Client: How does a small binder cover exposed aromatic and aliphatic side chains while satisfying the charges around them? That is the problem at this helical site on a TPR repeat protein from Cyanophyceae.

The target: MFRQNQLIRVAVVGAIAASLSLGGQAALGNSEGVFTPPDYEQQSIPDHLNTAEDWEIVGRDAAAVGDYHNAIFAFDKAIELARGNNPELLELRGWTQYLYQDYDAAIADLATAVELYRQLERQEDYRNAQQMRDYVVTRQSQAQLSASPRHLQR

The starting 64-residue minibinder: PLSEEAREDVKEFGRKLLKDDNGEVDEDDIEEVDSFVDSLFDGGDDLTLFQIYEKVKPFVRERR

Computed backbone of the complex, before any changes:
Amino acid sequence: MFRQNQLIRVAVVGAIAASLSLGGQAALGNSEGVFTPPDYEQQSIPDHLNTAEDWEIVGRDAAAVGDYHNAIFAFDKAIELARGNNPELLELRGWTQYLYQDYDAAIADLATAVELYRQLERQEDYRNAQQMRDYVVTRQSQAQLSASPRHLQR
Amino acid sequence: PLSEEAREDVKEFGRKLLKDDNGEVDEDDIEEVDSFVDSLFDGGDDLTLFQIYEKVKPFVRERR
């Protein structure tokens, strides 16, 4: 699908540009006074950039700078590649959705992570994910009370 | 720049994660987690909320 390839390139280019800004793009195409866009689209994206682990790294880097929208997109790709069988990825996306203030999506992801941890018999992770989900439920209730302007009108 | 409300929200999160299945929490653990949260907010590192929670979760889990 041509459109999927464009979405992948856009997300990867965003992450690569952020990394280049951090890592040393300043080592400078100033020779010749030419700003030439990098040709990295024609260089092969390493095969590991198409794994769940690669997309998790992209998502964590985006989240670490507060870009929760792009973090969630990257975690979507990671979860798809893991075939929905990685509870830590669901926990990551759920928490990022909470920080993005999408409480319904956060609760759904955390509930799925809870069930996967239970199936895997990972008892401490199960307990921790339950507490995270319950905390988000509490915060959703508080946000609904605080964000309702009906108490401020009239 | 993170608000004082965010600081208290992170502390409440830490306290909830400290509770075990019996709902019991050691008061010394609460003070230790609260102090850790304060150190993250008062540090000069300009951490985002995501980064703060990623540090608080393992810190709390070590105490349970």

Consultant: The binder's helices 1 and 3 face the target's Trp95, Leu99, Met132 and Tyr135, with Arg60 and Arg139 on the flanks. Every structure and outcome here is computed, and nothing has been made or measured. Each design is compared with the parent, the best so far.

Client: What does K16F/K19E/E54V do?

Consultant: It is far less likely to bind, by the model, and has no reliable pose. In the parent, Lys16 and Lys19 make backbone hydrogen bonds with the target's Gln131, and Glu54 pairs with its Arg60. Valine cannot form that salt bridge, a plausible cost, though any of the replacements could be responsible.

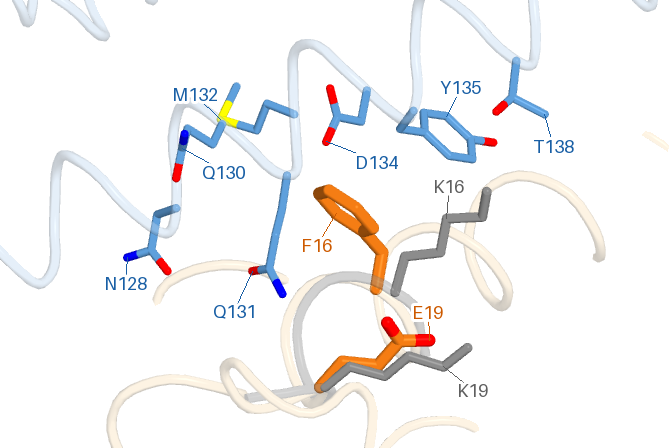
K16F and K19E overlaid on the parent's pose near target Gln131 and Tyr135, with old side chains gray, new ones orange and target residues blue. Only one of the repeated predictions is pictured each time, with dashes for its possible hydrogen bonds; the text follows the consensus of the predictions, so the two can differ.

Client: And Y53E/R64N?

Consultant: Again the model makes binding far less likely and finds no convincing placement. Tyr53 in helix 3 lies against the target's Trp95 and Leu99, a greasy surface that probably suits a carboxylate poorly. The binder's terminal Arg64, which hydrogen-bonds to target Asn128 and Gln131, changes too, so the cause is uncertain.

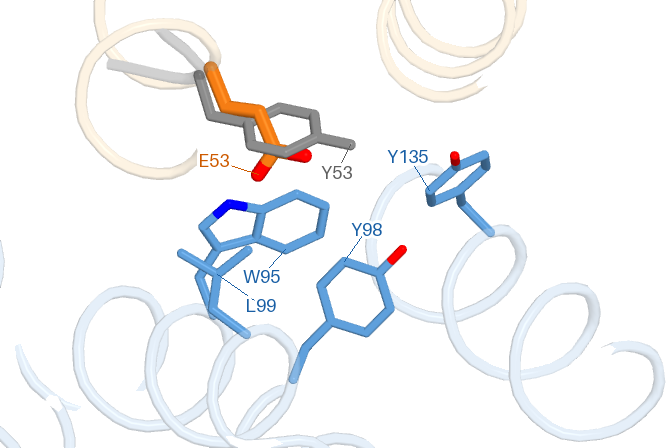
Y53E overlaid on the parent's pose beside target Trp95 and Leu99.

Client: How about E12M/Q51R/Y53V?

Consultant: The predicted chance of binding falls sharply, with no dependable pose. The parent's Glu12 touches target Tyr135, and its Gln51 touches Ala64. Valine may be too short to cover what Tyr53 does, and Arg51 could bring positive charge near the target's Arg60.

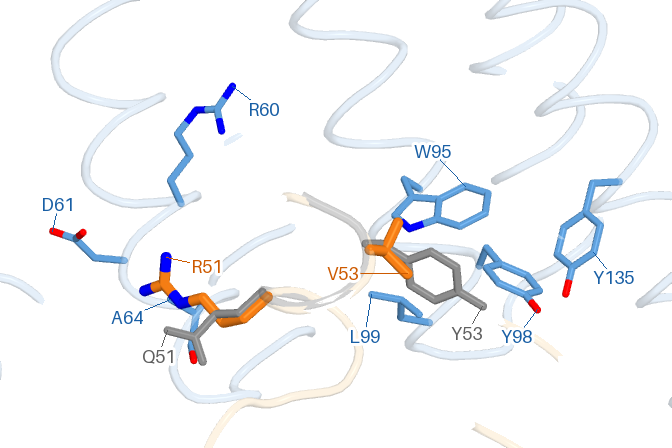
Y53V and Q51R overlaid on the parent's pose near target Arg60, Ala64, Trp95 and Leu99.

Client: What of D9H/K19L/R61Y?

Consultant: This design is also much less likely to bind, and the model cannot place it confidently. The binder's Asp9 and Arg61 form salt bridges with target Arg139 and Glu91 respectively. Removing both charges may explain the result. The starting design remains the parent.

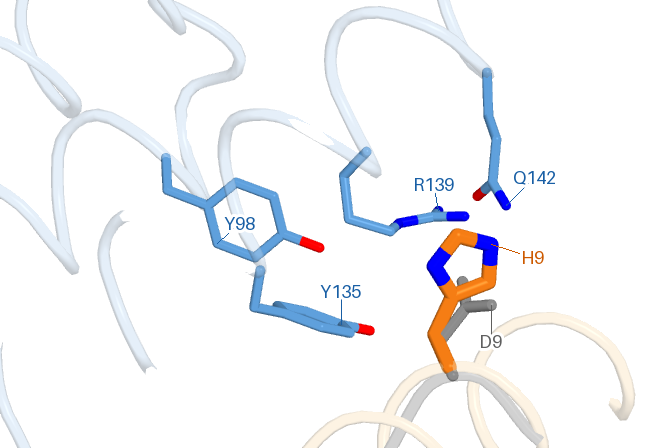
D9H overlaid on the parent's pose near target Tyr135 and Arg139.

Client: What happens with K16F/K19L/F50Y?

Consultant: The model rates it more likely to bind, and it becomes the parent. Phe16 in helix 1 spreads over the target's Gln131, Asp134 and Tyr135, plausibly covering more than lysine does. Leu19 only grazes Gln131. Tyr50 keeps target Ala63, Ala64 and Leu99 but leaves Leu92. Both K16F and K19L appear in rejected designs, so a poor combination need not condemn each member.

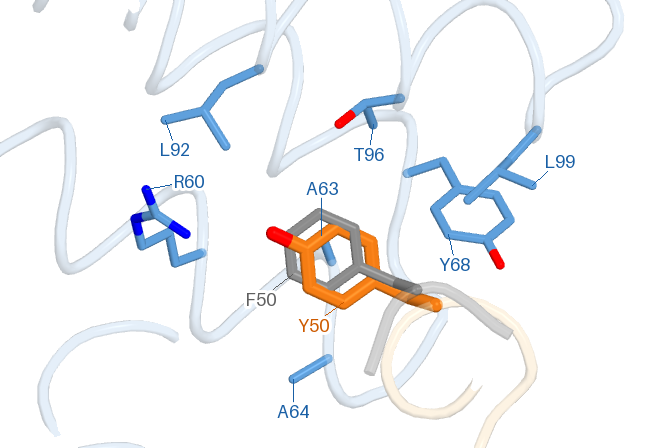
F50Y beside target Ala63, Ala64, Leu92 and Leu99.

Client: And D9E/T48S?

Consultant: Binding becomes more likely, by the model, so both are carried forward. The longer Glu9 keeps the salt bridge to the target's Arg139, rests against that side chain and hydrogen-bonds to Tyr98. The loop residue Ser48 retains threonine's hydrogen bond to the backbone of target Ala64, with less packing. Glutamate's reach may help, but its share is not isolated.

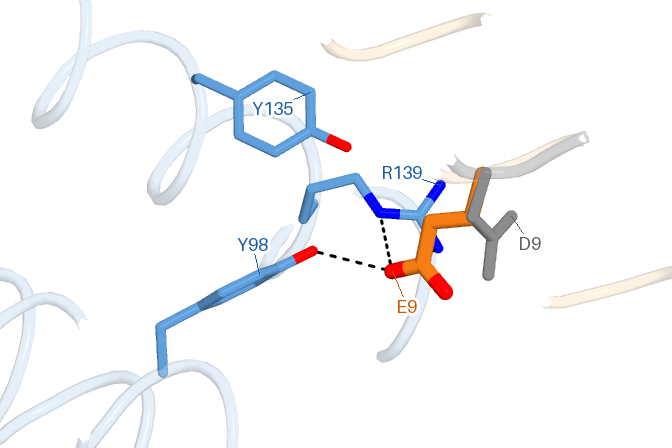
D9E with target Tyr98, Tyr135 and Arg139.

Client: What about going back with Y50F?

Consultant: The predicted likelihood of binding is about the same, and Tyr50 stays. Phenylalanine regains the target's Leu92 and gives up Ala64. The hydroxyl seems dispensable, which suggests that the earlier gain comes from binder positions 16 or 19.

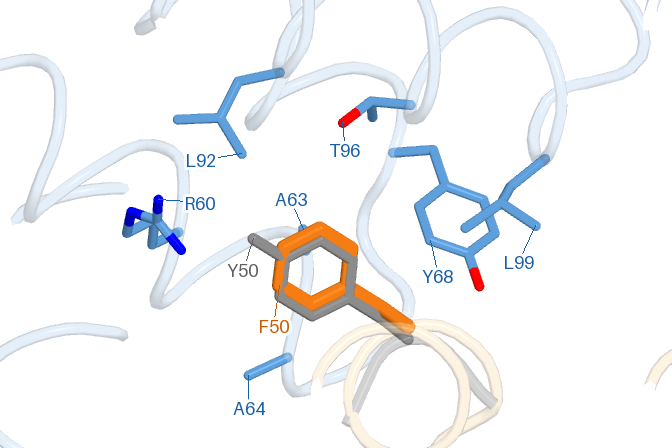
Y50F near target Ala63, Ala64, Leu92 and Leu99.

Client: What does L17M do?

Consultant: It is more likely to bind, by the model, and gives the new parent. Leu17 in helix 1 touches the target's Met132, whereas Met17 lies against both Gln131 and Met132. A flexible, unbranched chain may fit there better. Elsewhere, the binder's Lys57 shifts from Met132 to Trp95, and its Arg61 gains a hydrogen bond to the backbone of target Glu124.

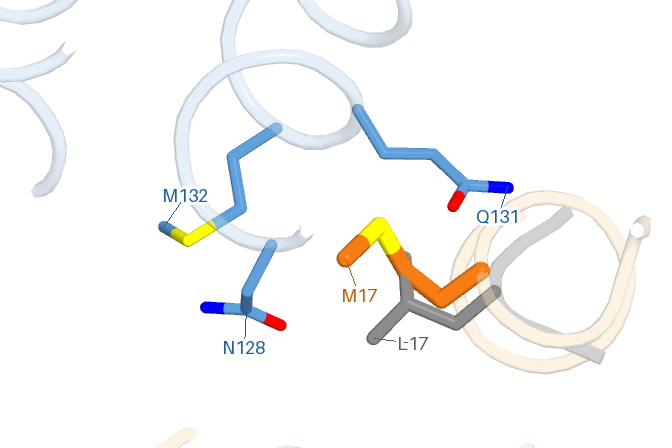
L17M with target Asn128, Gln131 and Met132.

Client: And L2A/R61Q?

Consultant: That leaves the binder far less likely to bind, by the model. Its position 2 makes no lasting target contact either way. Arg61 in helix 3 reaches the target's Glu124, Asp125 and Asn128, forming a salt bridge with Asp125, while neutral Gln61 keeps only Asn128. The lost charge is the natural suspect, though L2A could affect the binder's own fold.

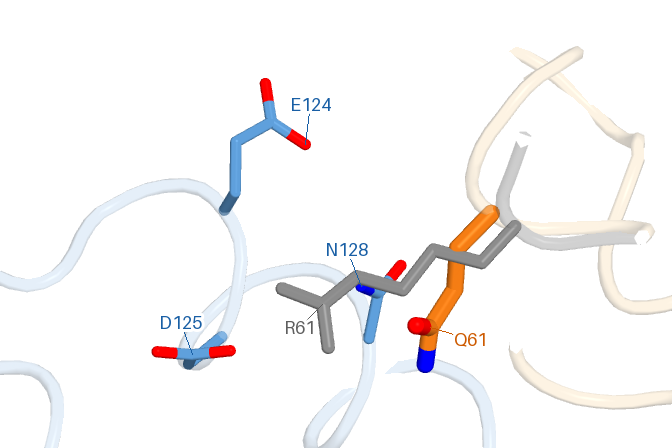
R61Q near target Glu124, Asp125 and Asn128.

Client: How does Y50M/K57F fare?

Consultant: By the model, it is less likely to bind. Met50 keeps the target's Ala63 and Leu99 but loses Ala64. Phe57 adds Met132 to lysine's contact with Trp95, while the binder's Arg61 loses contacts around target Glu124, Asp125 and Asn128. Either the missing ring at 50 or the new bulk at 57 could be costly.

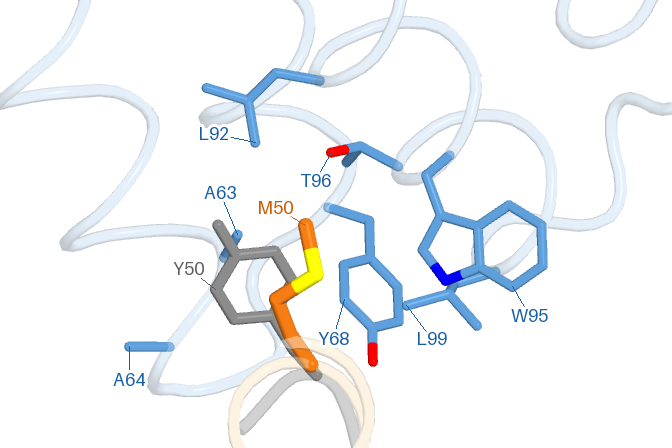
Y50M near target Ala63, Ala64 and Leu99.

Client: What about E9D/F16Q/L19K?

Consultant: Predicted binding is less likely. Asp9 still pairs with the target's Arg139 but no longer lies along it. Gln16 keeps Tyr135 yet loses phenylalanine's packing against Gln131 and Asp134. Lys19 adds a backbone hydrogen bond with target Arg127, which apparently does not make up for the reduced packing.

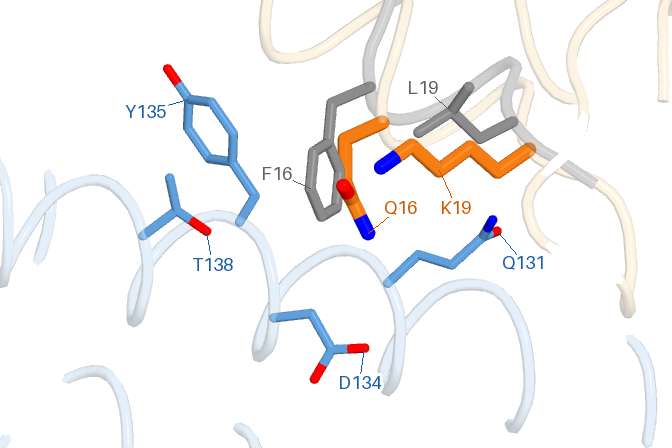
F16Q and L19K near target Gln131, Asp134 and Tyr135.

Client: And E9P?

Consultant: The model finds it far less likely to bind, with no trustworthy pose. Proline removes the charge that pairs with the target's Arg139 and lacks the amide hydrogen a helix needs. The lost salt bridge, a distorted helix 1, or both could account for that.

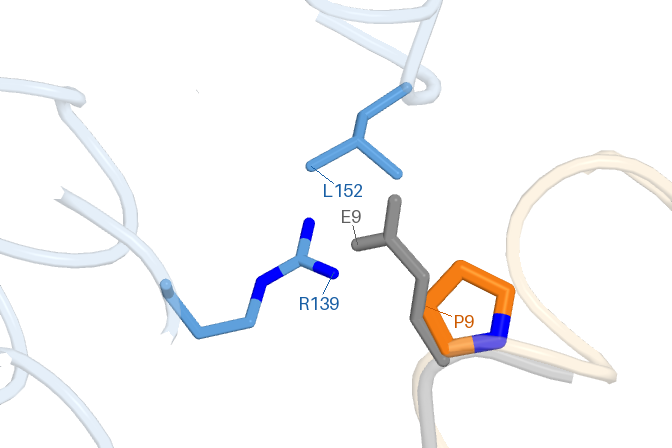
E9P overlaid on the parent's pose near target Arg139.

Client: What comes of K57W?

Consultant: It is about as likely to bind as the parent, by the model, so Lys57 stays. Tryptophan exchanges the target's Trp95 for Asn128 and Met132, while the binder's Arg61 loses its hold on Glu124 and Asp125. New packing may offset those losses, so that particular salt bridge does not look indispensable.

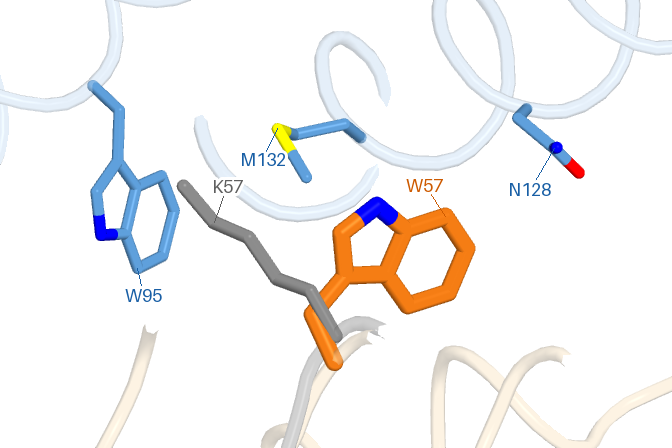
K57W among target Trp95, Asn128 and Met132.

Client: And P1K/A6K/F16A?

Consultant: Its modelled chance of binding drops. Binder positions 1 and 6 stay clear of the target before and after. Ala16 touches only Tyr135, giving up the target's Gln131 and Asp134, which fits a need for a broad side chain. The binder's Arg61 also loses contacts.

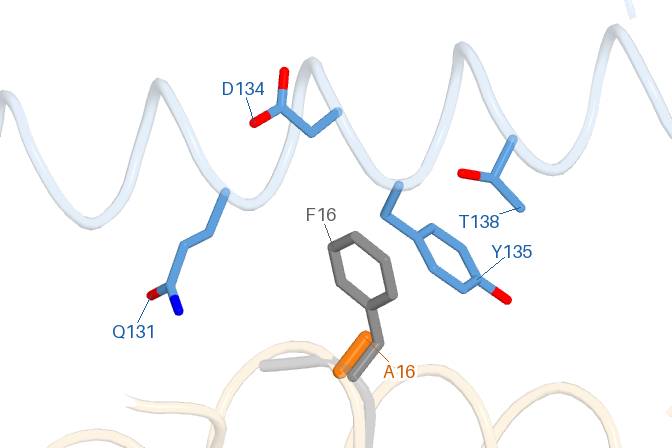
F16A near target Gln131, Asp134 and Tyr135.

Client: What does F16K/Y53F do?

Consultant: The model judges it less likely to bind. Phe53 covers the target's Trp95 and Leu99 as tyrosine does. Lys16 still touches Asp134 and Tyr135 but no longer packs against Gln131. That points toward binder position 16, although Arg61 loses contacts here as well.

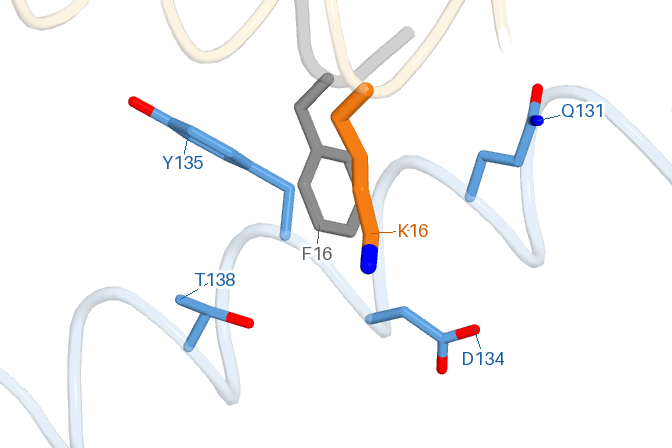
F16K near target Gln131, Asp134 and Tyr135.

Client: How about Y53H/R64L?

Consultant: The likelihood of binding is essentially unchanged, by the model, and the parent stands. His53 keeps a ring against the target's Trp95 but loses Leu99. Leu64 leaves the interface, giving up a hydrogen bond to target Gln131 but ending arginine's proximity to the like-charged Arg127. These effects may cancel.

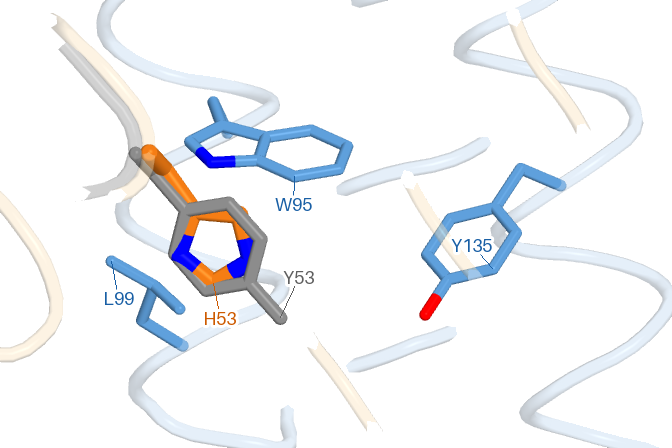
Y53H near target Trp95, Leu99 and Tyr135.

Client: Which design is best overall?

Consultant: The one carrying D9E/K16F/L17M/K19L/T48S/F50Y. By the model, it is far more likely to bind than the start, and its predicted interface is confident.

Its sequence: PLSEEAREEVKEFGRFMLLDDNGEVDEDDIEEVDSFVDSLFDGGDDLSLYQIYEKVKPFVRERR

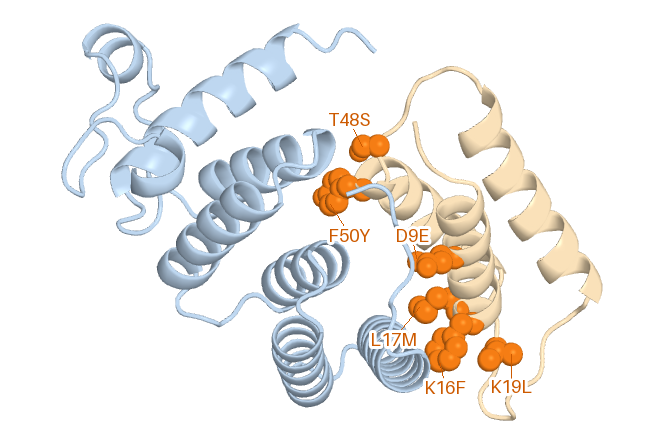
The final complex, with the target pale blue, the binder pale orange and side chains that differ from the start as orange spheres.

Client: So what does this target want?

Consultant: The predictions favor a nonpolar core bordered by complementary charges. On the binder's helix 1, that means phenylalanine at 16 over target Gln131, Asp134 and Tyr135, and methionine at 17 against Gln131 and Met132. Phe13, never varied, covers Trp95 and Tyr135. On helix 3, they favor a tyrosine or phenylalanine at 50 by target Ala63 and Leu99, and a ring at 53 against Trp95.

Around that core, they favor the binder's Glu9 facing Arg139, Glu54 facing Arg60, and Arg61 near Asp125 and Asn128. They disfavor proline at 9 and, less certainly because other replacements accompany them, small or polar residues at 16, glutamate or valine at 53, and loss of charge at 54 or 61. Extra bulk at 57 brings no predicted gain.